The target was an ACT domain-containing protein from Alphaproteobacteria: MLTMLRAEGRVPQSATRVFPTVQTACFSVTADADPGMLSRVLGPVAKRGLVIDRVNALREEGADPVLLIDMQVSGLDDQGRDIVAAVLSQTVGVRSVLVCDKHAGRAA

The starting binder was a nanobody (VHH): QVQLQESGGGLVQPGGSLRLSCAASGDTSGFIIYGWYRQSPGKQRELVATINKNGRTNHVYSVKGRFTISRENAKNAWYLQMNSLKPEDTGVYYCHAIDEDLDMSWGQGTQVTVSS

Predicted complex (target, then binder):
């Protein structure tokens, strides 16, 4: 079995520090459930020349139906992540955006 | 070239209020999105609120109903009214703006501390 090991030592570091780790931004978007919505949400990442690692979209039924979009993107530095989050927050039909970074070990 | 300066941070008791201001100088004519980020101790920086040129706002869920972003076009300034403050709102608050080329400008940050 592949041994899970903490590479490097025990230096506690902010997730925004530049370290030799895989930095994956996770965007959780809640949006109106309309036909063009997914394309509008994916656009800001594509415009930065990046390929999304993973996207999951779920149409939630109910009295106020929404589209829940979770996308994971590697290759964004801290500024790029912040720009994408702000652009998404002003994308037509987007109700909320949550962003976090993952450090190595969440891939796959 | 463009400079953003925050003001209005400070120490406040839980339940209190603060109003943050961001003043922009330089060539701001290309700005299309204005906003606030915060960084809490031990956490990554998070988007708090944005407002666009037409006044459309967006607030992260954790601050909805408590914080309100607003903008004064004539003064090149935007604000974050923070009501019902909680200890978890403690952090450094940064204003920012995004231009038509999707480049971001940042302020230097203002400390907000909510503690008894």
């Amino acid at each position: 079995m592949l041994t899970m090991l903490r590479a490097e030592g025990r230096v506690p570091q902010s997730a925004t520090r530049v370290f030799p780790t895989v930095q994956t931004a996770c965007f959780s978007v809640t949006a109106d459930a309309d036909p063009g919505m997914l394309s509008r949400v994916l656009g800001p990442v594509a415009k930065r020349g990046l390929v999304i690692d993973r996207v999951n979209a779920l149409r939630e039924e109910g009295a106020d139906p929404v589209l829940l979009i979770d996308m994971q993107v590697s290759g964004l530095d801290d500024q790029g992540r912040d720009i994408v989050a702000a652009v998404l927050s002003q994308t037509v039909g987007v109700r909320s955006v949550l962003v976090c970074d993952k450090h190595a070990g969440r891939a796959a | 070239q463009v400079q953003l300066q925050e003001s209005g941070g400070g120490l406040v008791q839980p339940g209190g209020s603060l109003r943050l201001s961001c003043a922009a100088s330089g060539d701001t004519s290309g700005f299309i999105i204005y906003g606030w980020y915060r960084q809490s101790p031990g956490k990554q920086r998070e988007l708090v609120a944005t407002i666009n040129k037409n006044g459309r706002t967006n607030h992260v869920y954790s601050v909805k109903g408590r914080f309100t972003i607003s903008r004064e076009n004539a003064k090149n300034a935007w604000y974050l009214q923070m009501n019902s403050l909680k200890p978890e709102d403690t952090g450094v608050y940064y204003c920012h703006a995004i231009d038509e080329d999707l480049d971001m400008s940042w302020g230097q940050g203002t400390q907000v501390t909510v503690s008894s």

The site centred on a target helix running through Gln79, Asp82, Ile83, Ala86, Val87, Ser89 and Gln90. Beyond it lay a loop holding Val94 and strand residues including Arg95 and Asp101, while another helix contributed Lys47. The nanobody met this surface with its three CDR loops and part of its framework. Numbering is sequential along each chain and follows no antibody scheme.

Every structure and binding effect described here was computed, not measured. Each trial made one replacement in the parent, meaning the best binder so far, and was compared with it.

The first trial was Thr50Val, in CDR2. The threonine rested against the target's Ala86 and Gln90 and hydrogen-bonded to Ser89 and Gln90. On assessment, the variant was predicted to underperform the parent. It could not be placed reliably on the target. Valine has nearly the shape of threonine but lacks the hydroxyl, so lost hydrogen bonding was the likely cause.

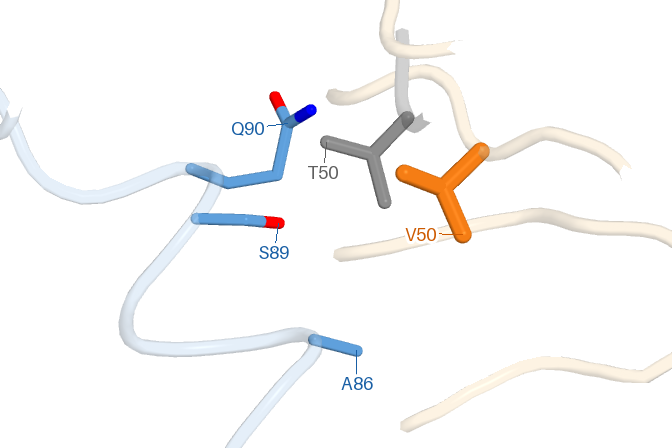
Thr50Val beside Ala86, Ser89 and Gln90, with the old side chain gray, the new one orange and target residues blue. In every panel, a dashed line is a polar contact in that particular model; the discussion ignores those that don't recur across predictions.

Asn58Gln lengthened a CDR2 residue that lay against the target's Ser89 and hydrogen-bonded to the backbone of Ser89, Val94 and Arg95. This variant was predicted to bind much worse, and its pose was uncertain. Backbone atoms have little freedom to follow a partner, so an extra methylene probably carried the amide out of register.

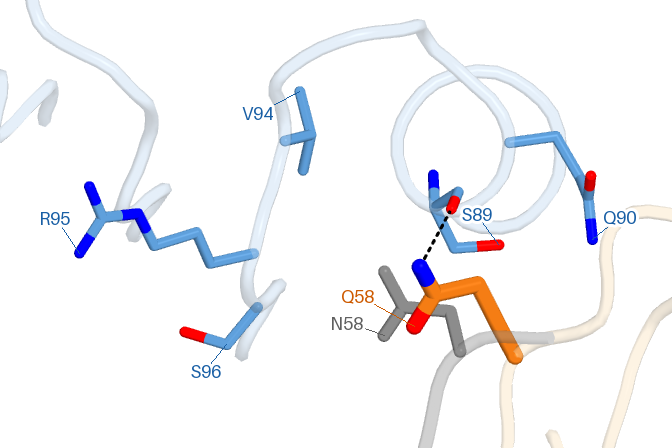
Asn58Gln with the target's Ser89, Gln90, Val94, Arg95 and Ser96.

Met104Ala shortened a CDR3 side chain that packed against the target's Asp82 and Ile83. With alanine introduced, predicted binding improved, and the variant became the parent. Ala104 still touched Ile83 but no longer reached Asp82. The long, flexible methionine may have fitted awkwardly beside that charged residue.

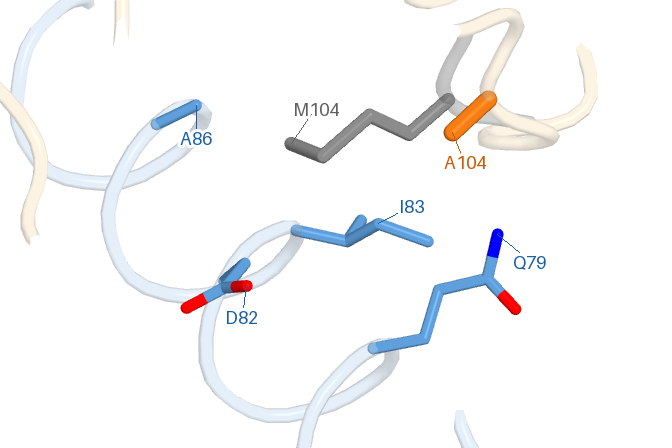
Met104Ala with the target's Gln79, Asp82, Ile83 and Ala86.

Ile98Tyr, also in CDR3, replaced a residue that sat on the target's Ile83. Binding was expected to fall far below the parent's. The tyrosine touched both Ile83 and Ala86, and the binder's Ile33 also reached Ala86, so the contacts alone did not explain the loss. The ring may have been too bulky for the space, or its hydroxyl left without a partner.

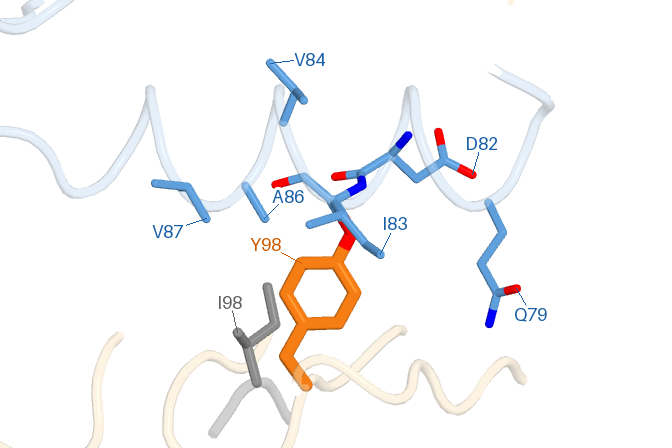
Ile98Tyr with the target's Gln79, Asp82, Ile83, Val84, Ala86 and Val87.

Leu102Phe enlarged the CDR3 residue lying against the target's Lys47. Here the computed binding was weaker than the parent's. Phenylalanine kept the Lys47 contact and added Val87, but more hydrophobic surface apparently had little value beside a charged lysine.

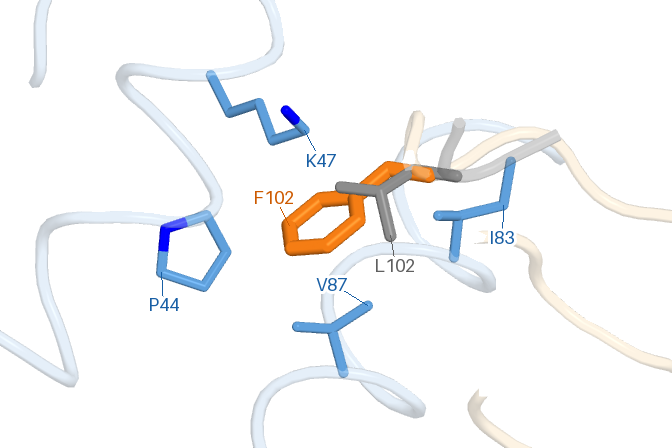
Leu102Phe with the target's Pro44, Lys47, Ile83 and Val87.

Ala104Tyr put an aromatic ring where the parent's alanine touched the target's Ile83. Predicted recognition of the target deteriorated sharply, and no trustworthy pose emerged. A large, rigid ring probably could not fit against the helix here, so alanine stayed.

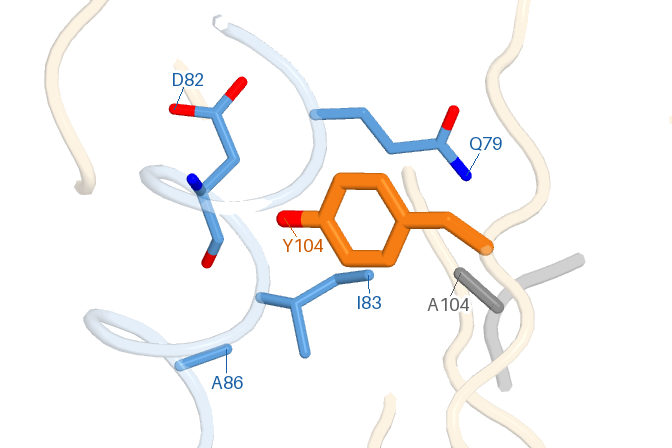
Ala104Tyr with the target's Gln79, Asp82, Ile83 and Ala86.

Leu102Asp exchanged the leucine against the target's Lys47 for an acid. The variant outperformed the parent in the prediction and was carried forward. Aspartate still packed against Lys47 and now formed a salt bridge with it. Elsewhere, the binder's Ile33 reached Ala86 and its Gln44 reached Arg81. Charge pairing was the likeliest source of the gain, since neither leucine nor phenylalanine could offer it.

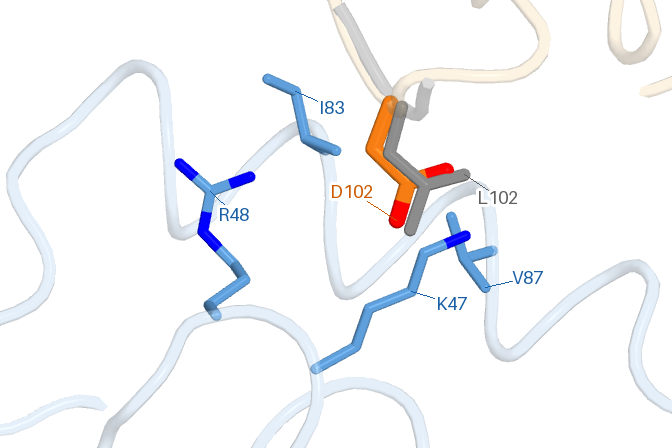
Leu102Asp with the target's Lys47, Arg48, Ile83 and Val87.

Thr57Val changed a CDR2 residue that only grazed the target's Gln90. This variant was predicted to bind worse. Valine made the same marginal contact, and the binder's Ile33 lost touch with Ala86. The contacts explained little, though the threonine hydroxyl may have helped with the loop's shape or solvation.

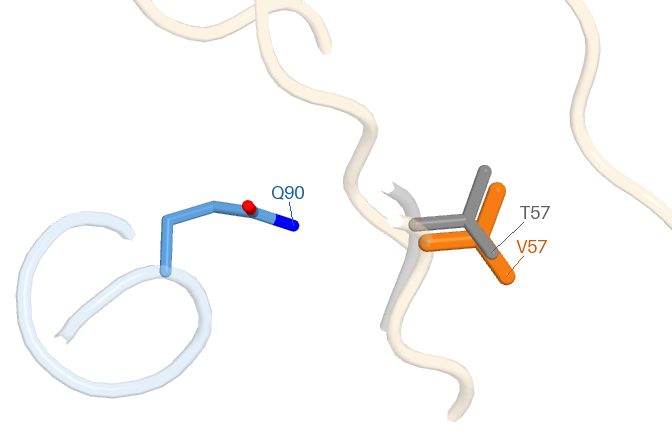
Thr57Val with the target's Gln90.

Ala104Ile gave a branched side chain to the position where alanine met the target's Ile83. With this replacement, modelled binding improved, and the variant became the parent. Isoleucine packed against Gln79 as well as Ile83. The contact between the binder's Ile33 and Ala86 disappeared here too, suggesting that it mattered little. Isoleucine plausibly filled space that alanine left empty, without methionine's length or tyrosine's bulk.

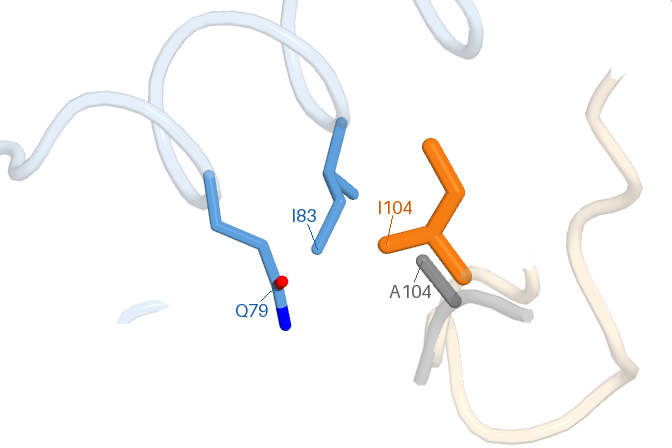
Ala104Ile with the target's Gln79 and Ile83.

Asn52Ile replaced a CDR2 amide that both packed against the target's Gln90 and hydrogen-bonded to it. Binding was expected to drop steeply relative to the parent, and the model found no dependable arrangement for the pair. An isoleucine side chain cannot hydrogen-bond, so Gln90 presumably lost an important polar partner.

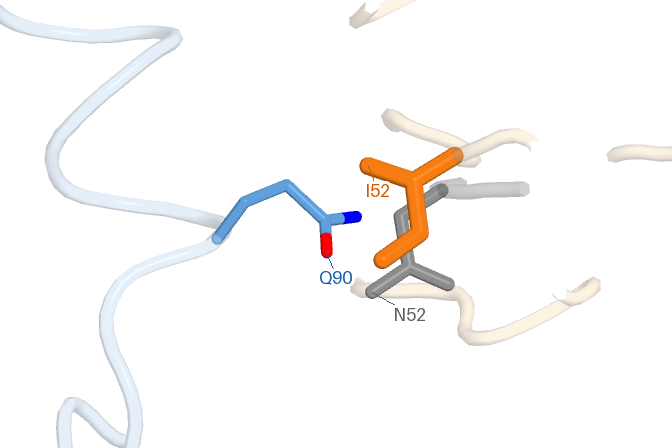
Asn52Ile with the target's Gln90.

Ile33Thr altered the CDR1 residue that packed against the target's Val87 and Gln90. Its computed binding was much weaker than the parent's. Threonine lost Val87 and merely brushed Ala86 and Gln90, although the binder's Thr50 gained packing against Ser89. The smaller, more polar side chain probably left a hydrophobic patch poorly covered.

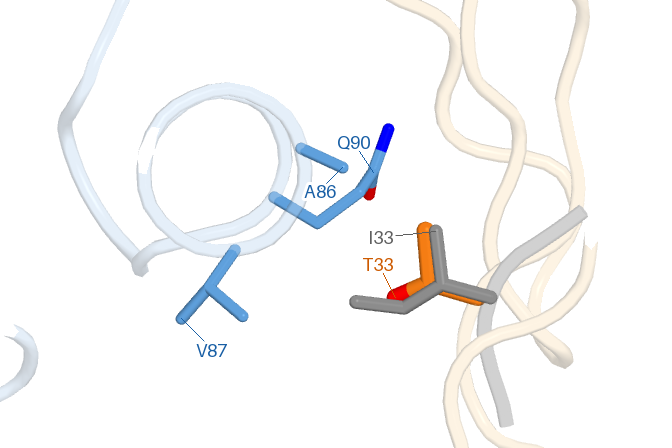
Ile33Thr with the target's Ala86, Val87 and Gln90.

Arg56His changed a CDR2 residue whose side chain hydrogen-bonded to the target's backbone at Ser89 and Val94, while its own backbone bonded to Gln90. Predicted recognition continued about unaltered, and the parent was kept. Histidine gave up the bonds to Ser89 and Val94, retained the backbone bond and added a side-chain bond to Gln90. Either the new bond compensated, or the lost ones had been worth little.

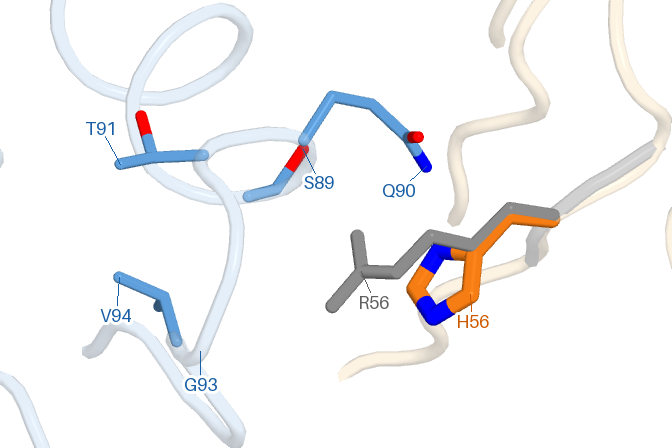
Arg56His with the target's Ser89, Gln90, Thr91, Gly93 and Val94.

Ile33Leu swapped the isoleucine on the target's Val87 and Gln90 for its isomer. The variant was predicted to underperform the parent by a wide margin. Leucine kept both contacts and added Ala86, so lost contact was not the explanation. Together with the threonine result, this suggested that the position needed both isoleucine's hydrophobic bulk and its branching close to the backbone.

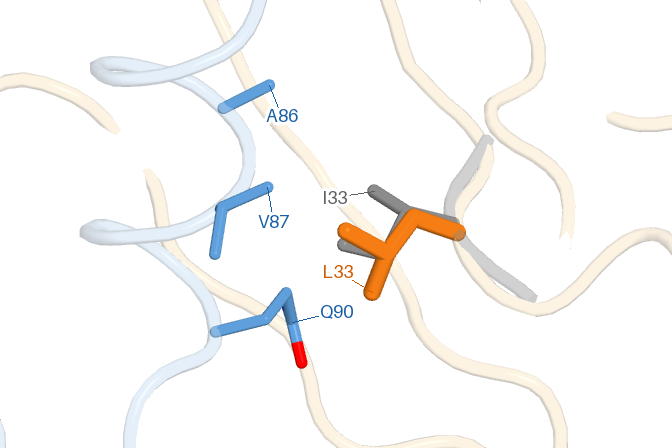
Ile33Leu with the target's Ala86, Val87 and Gln90.

Asn58Thr shortened the residue that hydrogen-bonded to the target's backbone at Ser89, Val94 and Arg95. This variant was predicted to bind far worse. Threonine still lay against Ser89 but made none of those bonds, and the binder's Thr50 lost its packing on Ala86 and its backbone bond to Gln90. Since longer and shorter polar residues both fared badly, asparagine's exact reach appeared to matter.

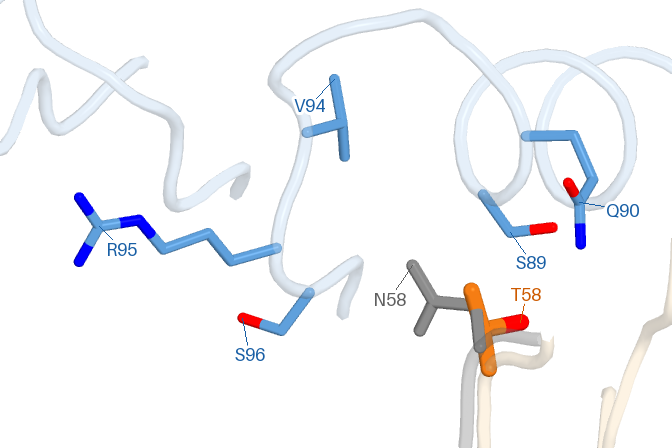
Asn58Thr with the target's Ser89, Gln90, Val94, Arg95 and Ser96.

Arg56Val put a small hydrocarbon at the position that bonded to the target's Ser89, Val94 and Gln90. With valine in place, modelled binding stayed about the same, and arginine was retained. Only the bond from the binder's backbone to Gln90 remained. Valine offered no compensating bond, so the arginine's side-chain bonds were probably dispensable all along.

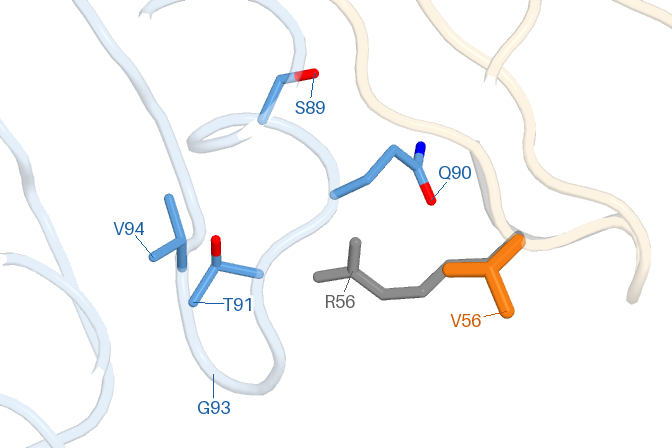
Arg56Val with the target's Ser89, Gln90, Thr91, Gly93 and Val94.

Thr57Leu placed a larger side chain where threonine just skimmed the target's Gln90. Binding was expected to decrease relative to the parent. Leucine engaged Gln90 no more closely, so again the contacts gave no clear reason. Both hydrophobic replacements here were consistent with a supporting role for the hydroxyl.

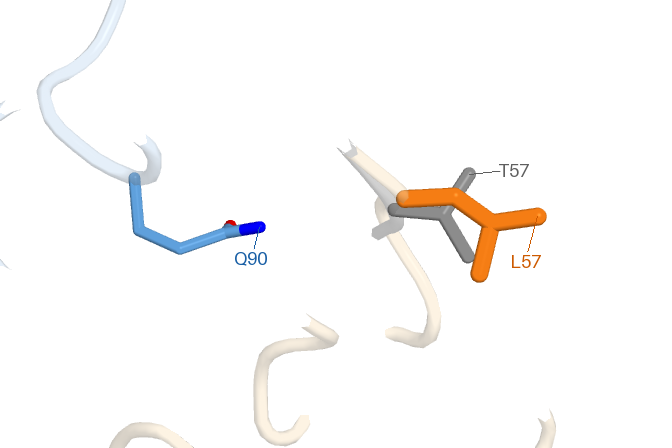
Thr57Leu with the target's Gln90.

Thr50Ile replaced the threonine that packed against the target's Ala86 and Gln90 and hydrogen-bonded to Ser89 and Gln90. The computed binding was far weaker than the parent's, and the pose was unresolved. Like valine, isoleucine removed the hydroxyl, and its extra carbon may also have crowded the helix.

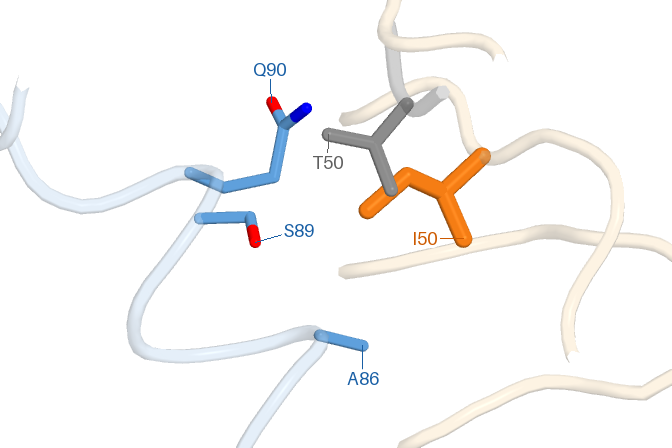
Thr50Ile with the target's Ala86, Ser89 and Gln90.

Ile33Lys introduced a charge where isoleucine covered the target's Val87 and Gln90. Predicted recognition deteriorated greatly, with no credible placement of the binder. A long, charged side chain was presumably a poor match for a spot that had suited a compact hydrophobic one.

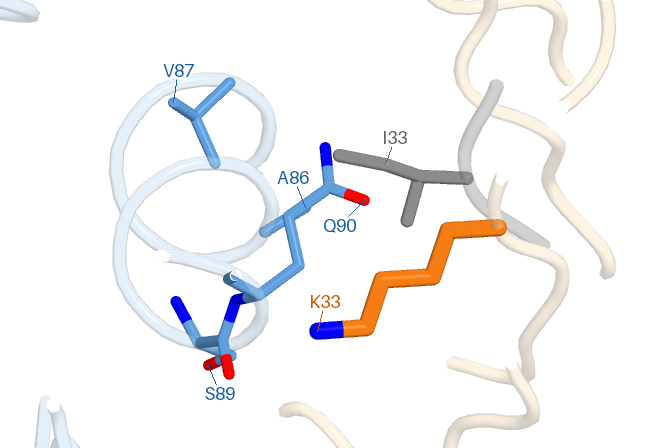
Ile33Lys with the target's Ala86, Val87, Ser89 and Gln90.

Asn52Trp put an indole in place of the amide that packed against and bonded to the target's Gln90. The variant was predicted to underperform the parent severely, and its position on the target was doubtful. Tryptophan can donate a hydrogen bond, but it probably could no more reproduce asparagine's compact polar fit than isoleucine could.

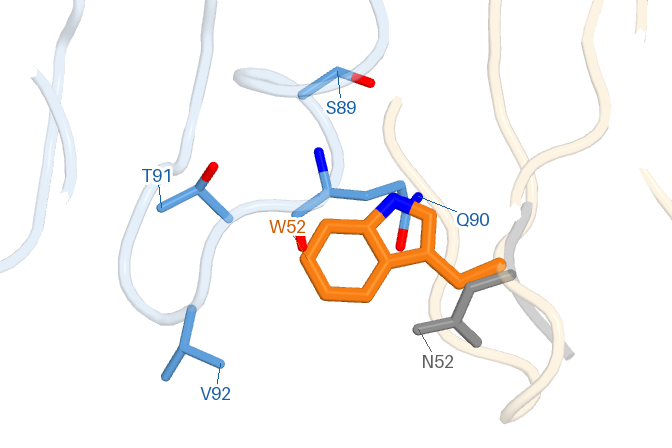
Asn52Trp, laid onto the parent's pose, with the target's Ser89, Gln90, Thr91 and Val92.

The best design overall carried Leu102Asp/Met104Ile, the isoleucine having arrived by way of alanine. It was predicted to bind far better than the starting nanobody, and its interface was modelled with confidence.

Its sequence was: QVQLQESGGGLVQPGGSLRLSCAASGDTSGFIIYGWYRQSPGKQRELVATINKNGRTNHVYSVKGRFTISRENAKNAWYLQMNSLKPEDTGVYYCHAIDEDDDISWGQGTQVTVSS

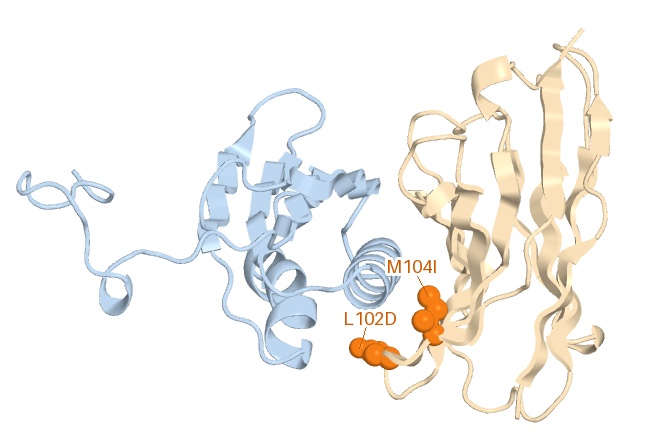
The final complex, with the target pale blue, the binder pale orange and the side chains that differ from the start as orange spheres.

For this target, the predictions favored small, precisely placed polar side chains around the end of the helix. The binder's Thr50 supplied a hydroxyl for the target's Ser89 and Gln90, Asn52 an amide for Gln90, and Asn58 an amide of the right length for the backbone at Ser89, Val94 and Arg95. Threonine was also preferred at binder position 57 despite its slight contact, whereas position 56 accepted arginine, histidine or valine.

Along the helix, the predictions favored isoleucine at binder position 33 against the target's Val87 and Gln90, at 98 against Ile83, and at 104 against Gln79 and Ile83. At position 102 they favored an acid to pair with the target's Lys47. The binder's framework also took part, with Tyr37, Arg45 and Trp106 around the target's Asp82, Leu47 on Ala85 and Gln44 on Asp101, but these positions were never varied and their worth remained untested.

The changes to avoid, by the same predictions, were aromatic rings at binder positions 52, 98, 102 and 104, hydrophobic replacements at 50, 52 and 57, a different reach at 58, and a change of shape or polarity at 33. Touching more of the target was not enough, and the replacements that the models rewarded were those that appeared to match its local shape and charge.